# Shaping a nanobody against a DUF721 protein

An arginine on a strand, beside a stretch of largely hydrophobic helix, marks this site on a DUF721 domain-containing protein from Bacteroidales. The binder is a nanobody, numbered sequentially along its chain. All structures and outcomes here are computed, not measured.

Target: MKEGKTKQIDELVDQVLRNMGLEQKFKEHEVCMIWPEVVGQMIASRTKSVRVMDGKLFVSFTSAVVRNEIMMVKEGLIRALNEKVGKEVVKEMIIN

Starting nanobody: DVQLQESGGGSVQAGGSLTLSCTASGLVSLINYTGWYRQAPGKERELIATITSSGSIKYKDSVQGRFIITRDNTGDNTKSTVTLQMNRLKPEDTAVYYCNTWIASQGLLTWGQGTRVTVSS

Structure prediction before any mutation:
């Protein structure tokens, strides 16, 4: 695991979400937050949207080449995302 | 979806001020919070200020008292602008500044492209 990367961000965001009564959404927020780190800058810059709801990660891309690359490695990406947030948040990736 | 446009970055001498703006369009009525982050070269992106839909504000200690976040969502349901007034700037405030928005009901986190702030001594 990559320690320290989001330590301060997690604490402040967690406090903000708790104050709003949205703490149950924290891990979904964190999956979206770490997407660029897991997929790298080239893929991140071609990602149109990232959403996480009910164990489903919805992603779309501005590049068909990137979309096809991600399709081929979906399972590995799901594992990497869950490992980084420390919980099985993503059960399925849906690529639009 | 939400679209974000940042502006206001630039170069300034230490002690100076800059105002950054983050204008959101699209699903703006659903935004739960808007945050300002910054990332200096070789460092992690760090959250420095947030403002929630209810108007609650939090600052990172390093900017508390110098930075002021405000939101204007009057009049138009299709746009919302959040500003970051940065006063008494220091060379250590040099970074690329990013805004983001979170919509919990959509599970959607949206980032701006960033605006560069350079503070020279």

Each trial makes one substitution in the incumbent, the best design so far.

## Trial 1

Problem: Glutamine 106 to leucine alters a CDR3 residue that hydrogen-bonds to target Arg51. Where is the variant predicted to land relative to the incumbent?

Solution: Below it, with no reliable pose. Leucine's side chain cannot hydrogen-bond, which probably explains the loss.

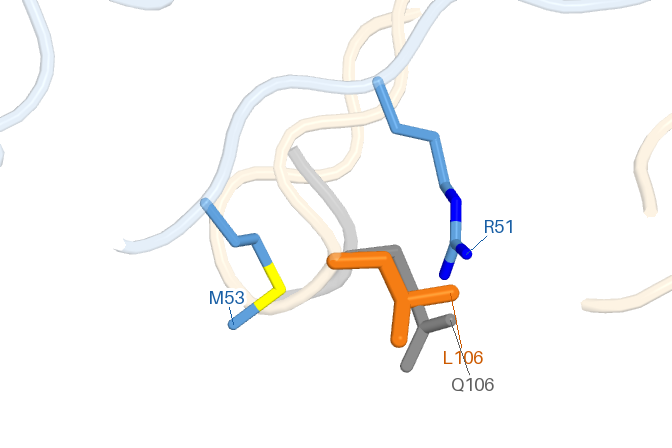
Glutamine 106 to leucine near Arg51 and Met53, with the old side chain gray, the new one orange and target residues blue. Each close-up shows one of several predicted models, with close polar atoms joined by dashes; only those that persist from model to model count as bonds in the text.

## Trial 2

Problem: Tryptophan 102 to tyrosine changes a CDR3 ring lying against target Glu28 and His29. Claim: predicted binding improves. Agree or disagree?

Solution: Agree, and Tyr102 is kept. It retains His29 and trades Glu28 for Leu17, so the smaller ring may fit better. Elsewhere, binder Arg45 and Glu46 gain contact with target Pro36 and Ile9 respectively, while binder Glu44 nears the like-charged target Glu37.

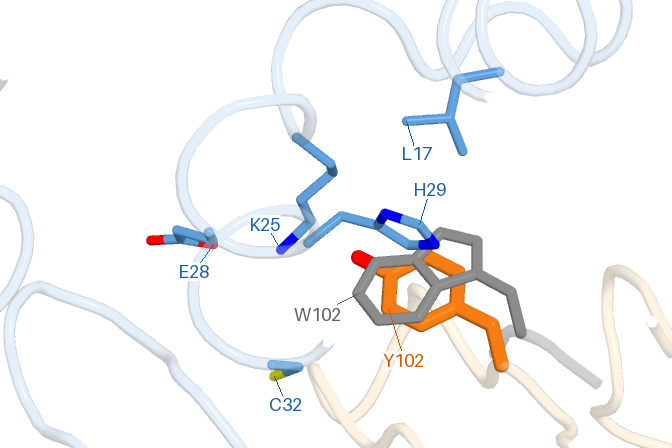
Tryptophan 102 to tyrosine, with target Leu17, Glu28 and His29.

## Trial 3

Problem: Leucine 108 to asparagine affects a CDR3 residue resting on target Arg51. Is the variant expected to bind worse?

Solution: Yes, far worse, and its placement is uncertain. A polar amide may be a poor cover for the hydrocarbon stretch of arginine's side chain.

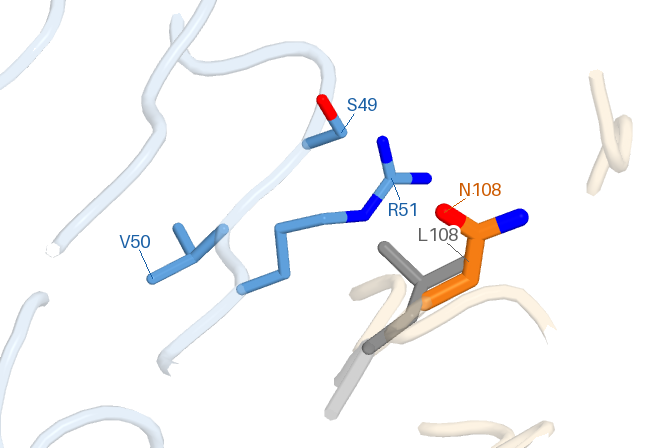
Leucine 108 to asparagine, overlaid on the earlier pose beside target Arg51.

## Trial 4

Problem: Alanine 104 to serine adds a hydroxyl in CDR3, where alanine touches target Leu22 and its backbone hydrogen-bonds to target Lys25. Where does the prediction place this variant?

Solution: On par with the incumbent, so alanine stays. Serine preserves these contacts, and its hydroxyl apparently adds little.

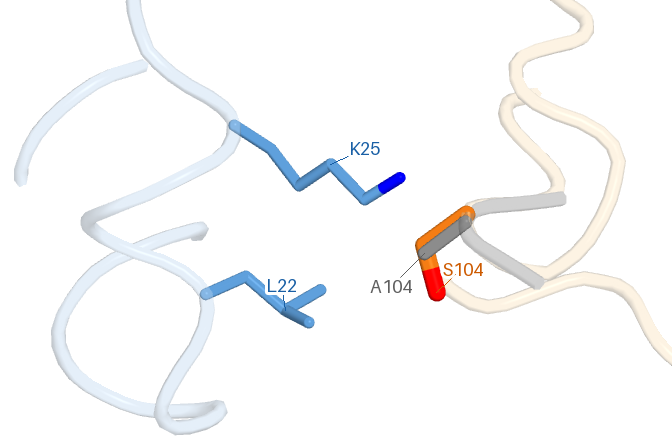
Alanine 104 to serine, with target Leu22 and Lys25.

## Trial 5

Problem: Threonine 50 to proline changes a CDR2 residue touching target Val16. Claim: the variant is a better predicted binder. Agree or disagree?

Solution: Agree, and Pro50 is carried forward. It still touches Val16, so the contacts alone do not explain the gain. A rigid, nonpolar ring may suit this hydrophobic helix face.

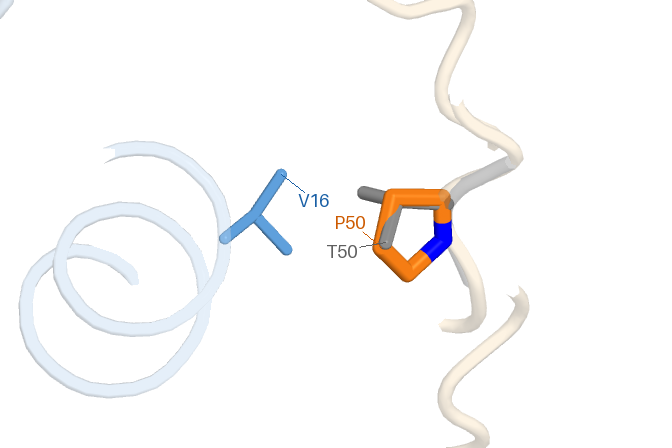
Threonine 50 to proline beside target Val16.

## Trial 6

Problem: Leucine 109 to phenylalanine enlarges a CDR3 residue that meets target His29, Cys32 and Met33 and forms a backbone hydrogen bond with target Val50. Will modelled binding be worse?

Solution: No, better, and Phe109 joins the incumbent. These contacts persist, although binder Ala104 loses its hydrogen bond to target Lys25. The broader ring plausibly fills the space against the helix more completely.

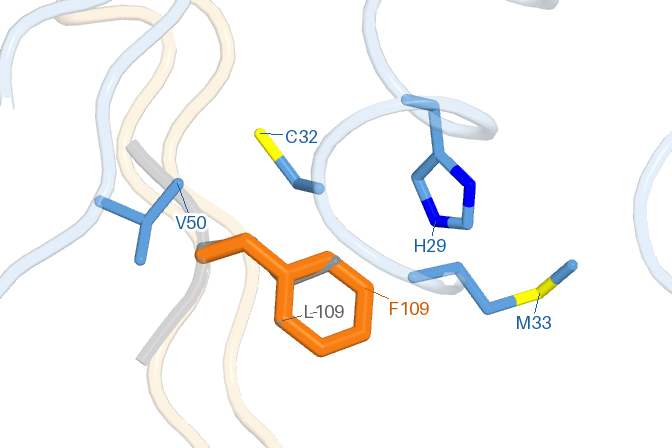
Leucine 109 to phenylalanine, with target His29, Cys32, Met33 and Val50.

## Trial 7

Problem: Serine 105 to arginine lengthens a CDR3 residue that only grazes target Met53. Where is the variant expected to land against the incumbent?

Solution: Far below it, without a dependable pose. So light a contact hardly explains this, but a large side chain may disturb the loop.

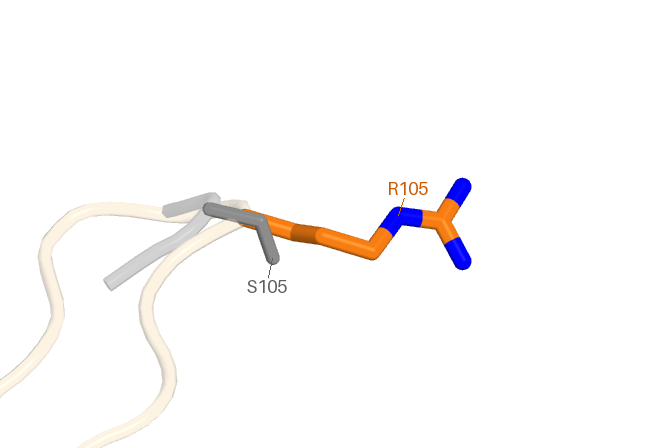
Serine 105 to arginine, overlaid on the earlier pose, with no target residue close enough to draw.

## Trial 8

Problem: Leucine 108 to valine shortens the side chain lying on target Arg51. Claim: computed binding improves. Agree or disagree?

Solution: Disagree; it is far worse, with no trustworthy pose. Hydrophobicity alone seems insufficient, perhaps because valine branches nearer the backbone and lacks leucine's reach.

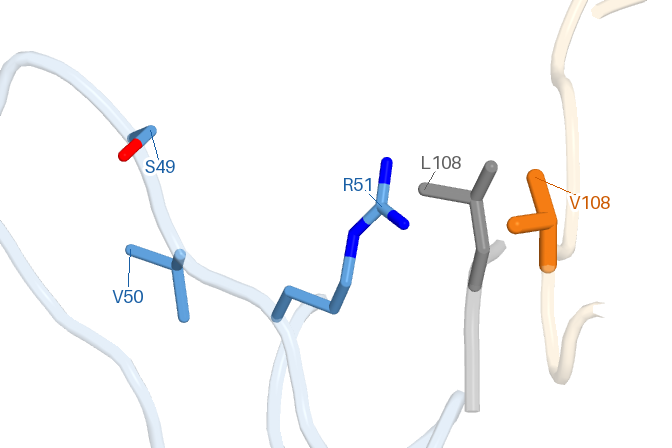
Leucine 108 to valine, with target Ser49, Val50 and Arg51.

## Trial 9

Problem: Leucine 108 to glycine removes the side chain that meets target Arg51. Is predicted binding worse?

Solution: Yes, by a wide margin, and the pose is unresolved. Glycine offers no side-chain packing and may loosen a segment that pairs with the target's strand.

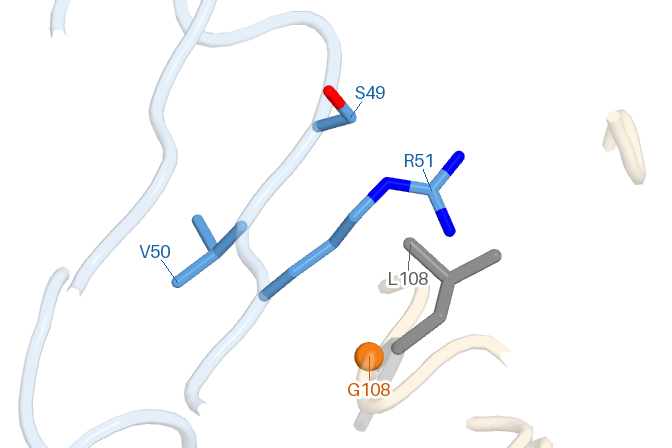
Leucine 108 to glycine, overlaid on the earlier pose beside target Arg51.

## Trial 10

Problem: Leucine 108 to tyrosine swaps an aliphatic contact with target Arg51 for an aromatic side chain. Where does the modelled variant fall relative to the incumbent?

Solution: Far below it, with no convincing placement. Aromatic rings often stack on arginine, but this one may be too bulky.

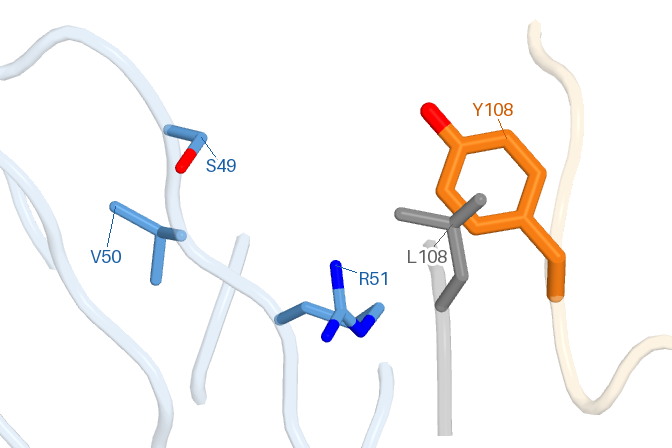
Leucine 108 to tyrosine, with target Ser49, Val50 and Arg51.

## Trial 11

Problem: Leucine 108 to phenylalanine offers a ring without a hydroxyl where leucine touches target Arg51. Claim: this is predicted to beat the incumbent. Agree or disagree?

Solution: Disagree; it fares far worse, and its pose is doubtful. Tyrosine's hydroxyl was therefore probably not the main obstacle, and leucine's shape seems to matter.

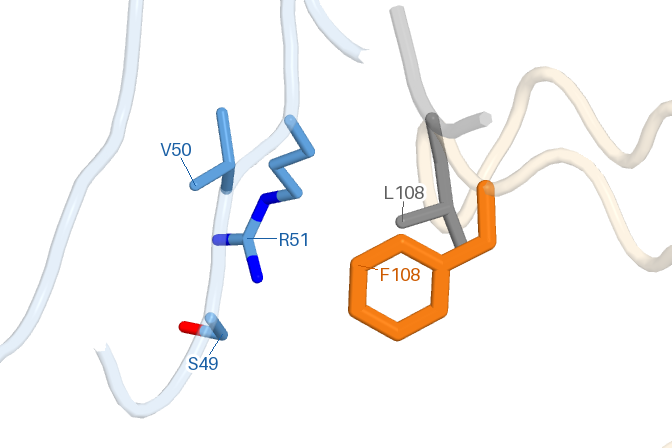
Leucine 108 to phenylalanine, with target Ser49, Val50 and Arg51.

## Trial 12

Problem: Tyrosine 102 to threonine replaces the CDR3 ring touching target Leu17 and His29. Is the variant expected to bind worse?

Solution: Yes, much worse, with no clear pose. Threonine keeps a hydroxyl but is probably too short to bridge those residues.

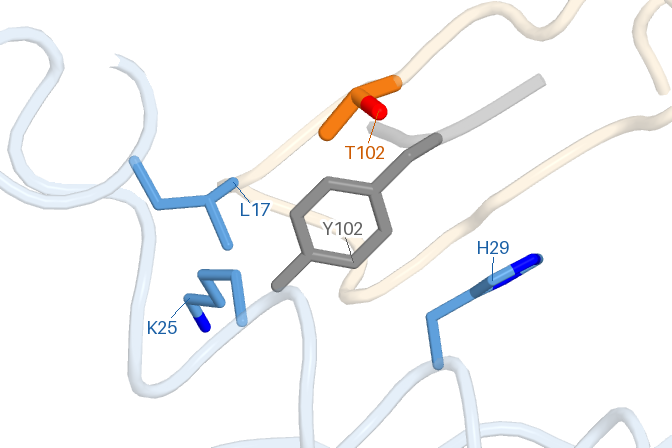
Tyrosine 102 to threonine, with target Leu17, Lys25 and His29.

## Trial 13

Problem: Tyrosine 59 to serine shrinks a CDR2 residue that just brushes target Leu12. Where is it predicted to land against the incumbent?

Solution: Far below it, with an unreliable pose. The faint contact does not account for this; the ring may instead support the nanobody's own fold.

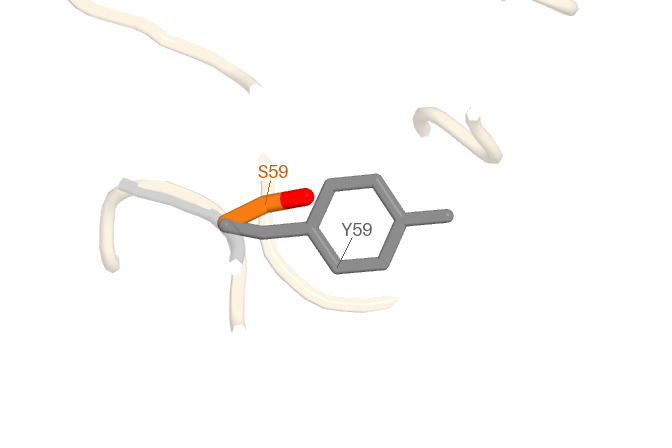
Tyrosine 59 to serine, overlaid on the earlier pose, with no target residue near enough to show.

## Trial 14

Problem: Serine 105 to methionine puts a nonpolar chain where serine skims target Met53. Claim: modelled binding improves. Agree or disagree?

Solution: Disagree; it is far worse, and no pose is credible. Since arginine also fares badly, size or the loss of serine's hydroxyl seems a likelier cause than charge.

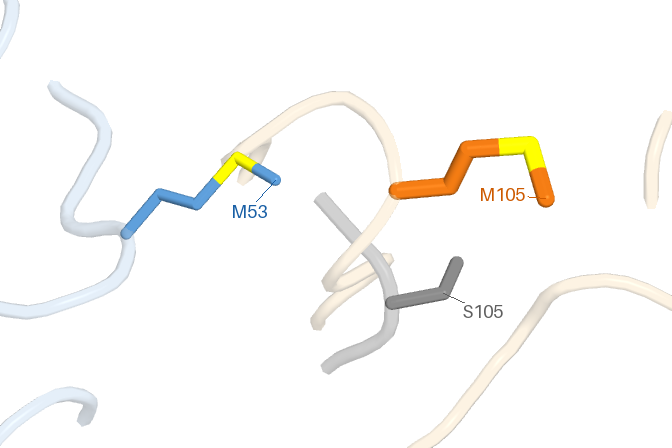
Serine 105 to methionine near target Met53.

## Trial 15

Problem: Leucine 108 to asparagine again alters the contact with target Arg51, now alongside binder Pro50 and Phe109. Is predicted binding worse?

Solution: Yes, far worse, again with uncertain placement. The gains elsewhere apparently cannot compensate for losing leucine's fit.

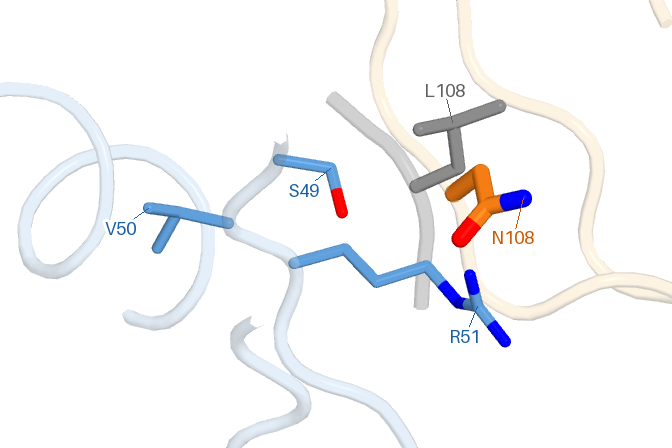
Leucine 108 to asparagine, with target Ser49, Val50 and Arg51.

## Trial 16

Problem: Tyrosine 102 to asparagine substitutes an amide for the ring against target Leu17 and His29. Where does the prediction put it relative to the incumbent?

Solution: Far below it, with no settled pose. Like threonine, asparagine probably supplies too little packing surface.

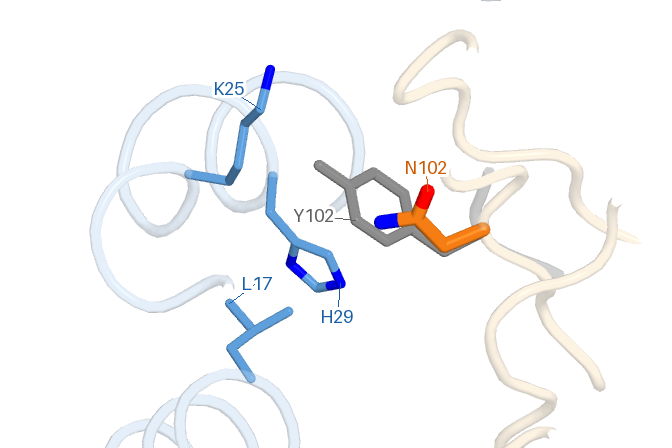
Tyrosine 102 to asparagine, overlaid on the earlier pose with target Leu17, Lys25 and His29.

## What this target wants

The best design combines Pro50, Tyr102 and Phe109. It is predicted to bind far better than the start, with a confidently modelled interface.

Final nanobody: DVQLQESGGGSVQAGGSLTLSCTASGLVSLINYTGWYRQAPGKERELIAPITSSGSIKYKDSVQGRFIITRDNTGDNTKSTVTLQMNRLKPEDTAVYYCNTYIASQGLFTWGQGTRVTVSS

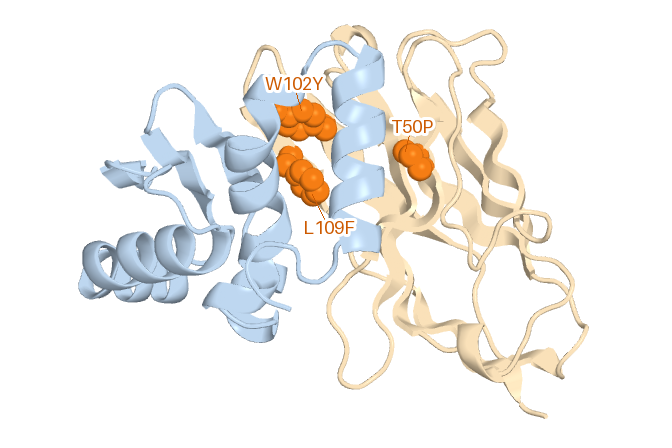
The final complex, with the target pale blue, the binder pale orange and substituted side chains as orange spheres.

Along the target's helices, the predictions favor nonpolar and aromatic packing: binder Pro50 against Leu12 and Val16, Tyr102 against Leu17 and His29, and Phe109 against His29, Cys32 and Met33. Binder Tyr33, Tyr37, Leu47 and Trp111 also line this surface, though they go untested.

Along the strand, the favored design pairs the backbones of binder Gly107 and Phe109 with target Val52 and Val50. Target Arg51 receives a salt bridge from binder Asp1, a hydrogen bond from Gln106 and packing from Leu108.

On the binder, the predictions favor keeping Ser105 and Tyr59 despite their faint contacts, and accept alanine or serine at 104. They argue against leucine at 106, long side chains at 105, small polar residues at 102, and smaller, polar or aromatic replacements for Leu108.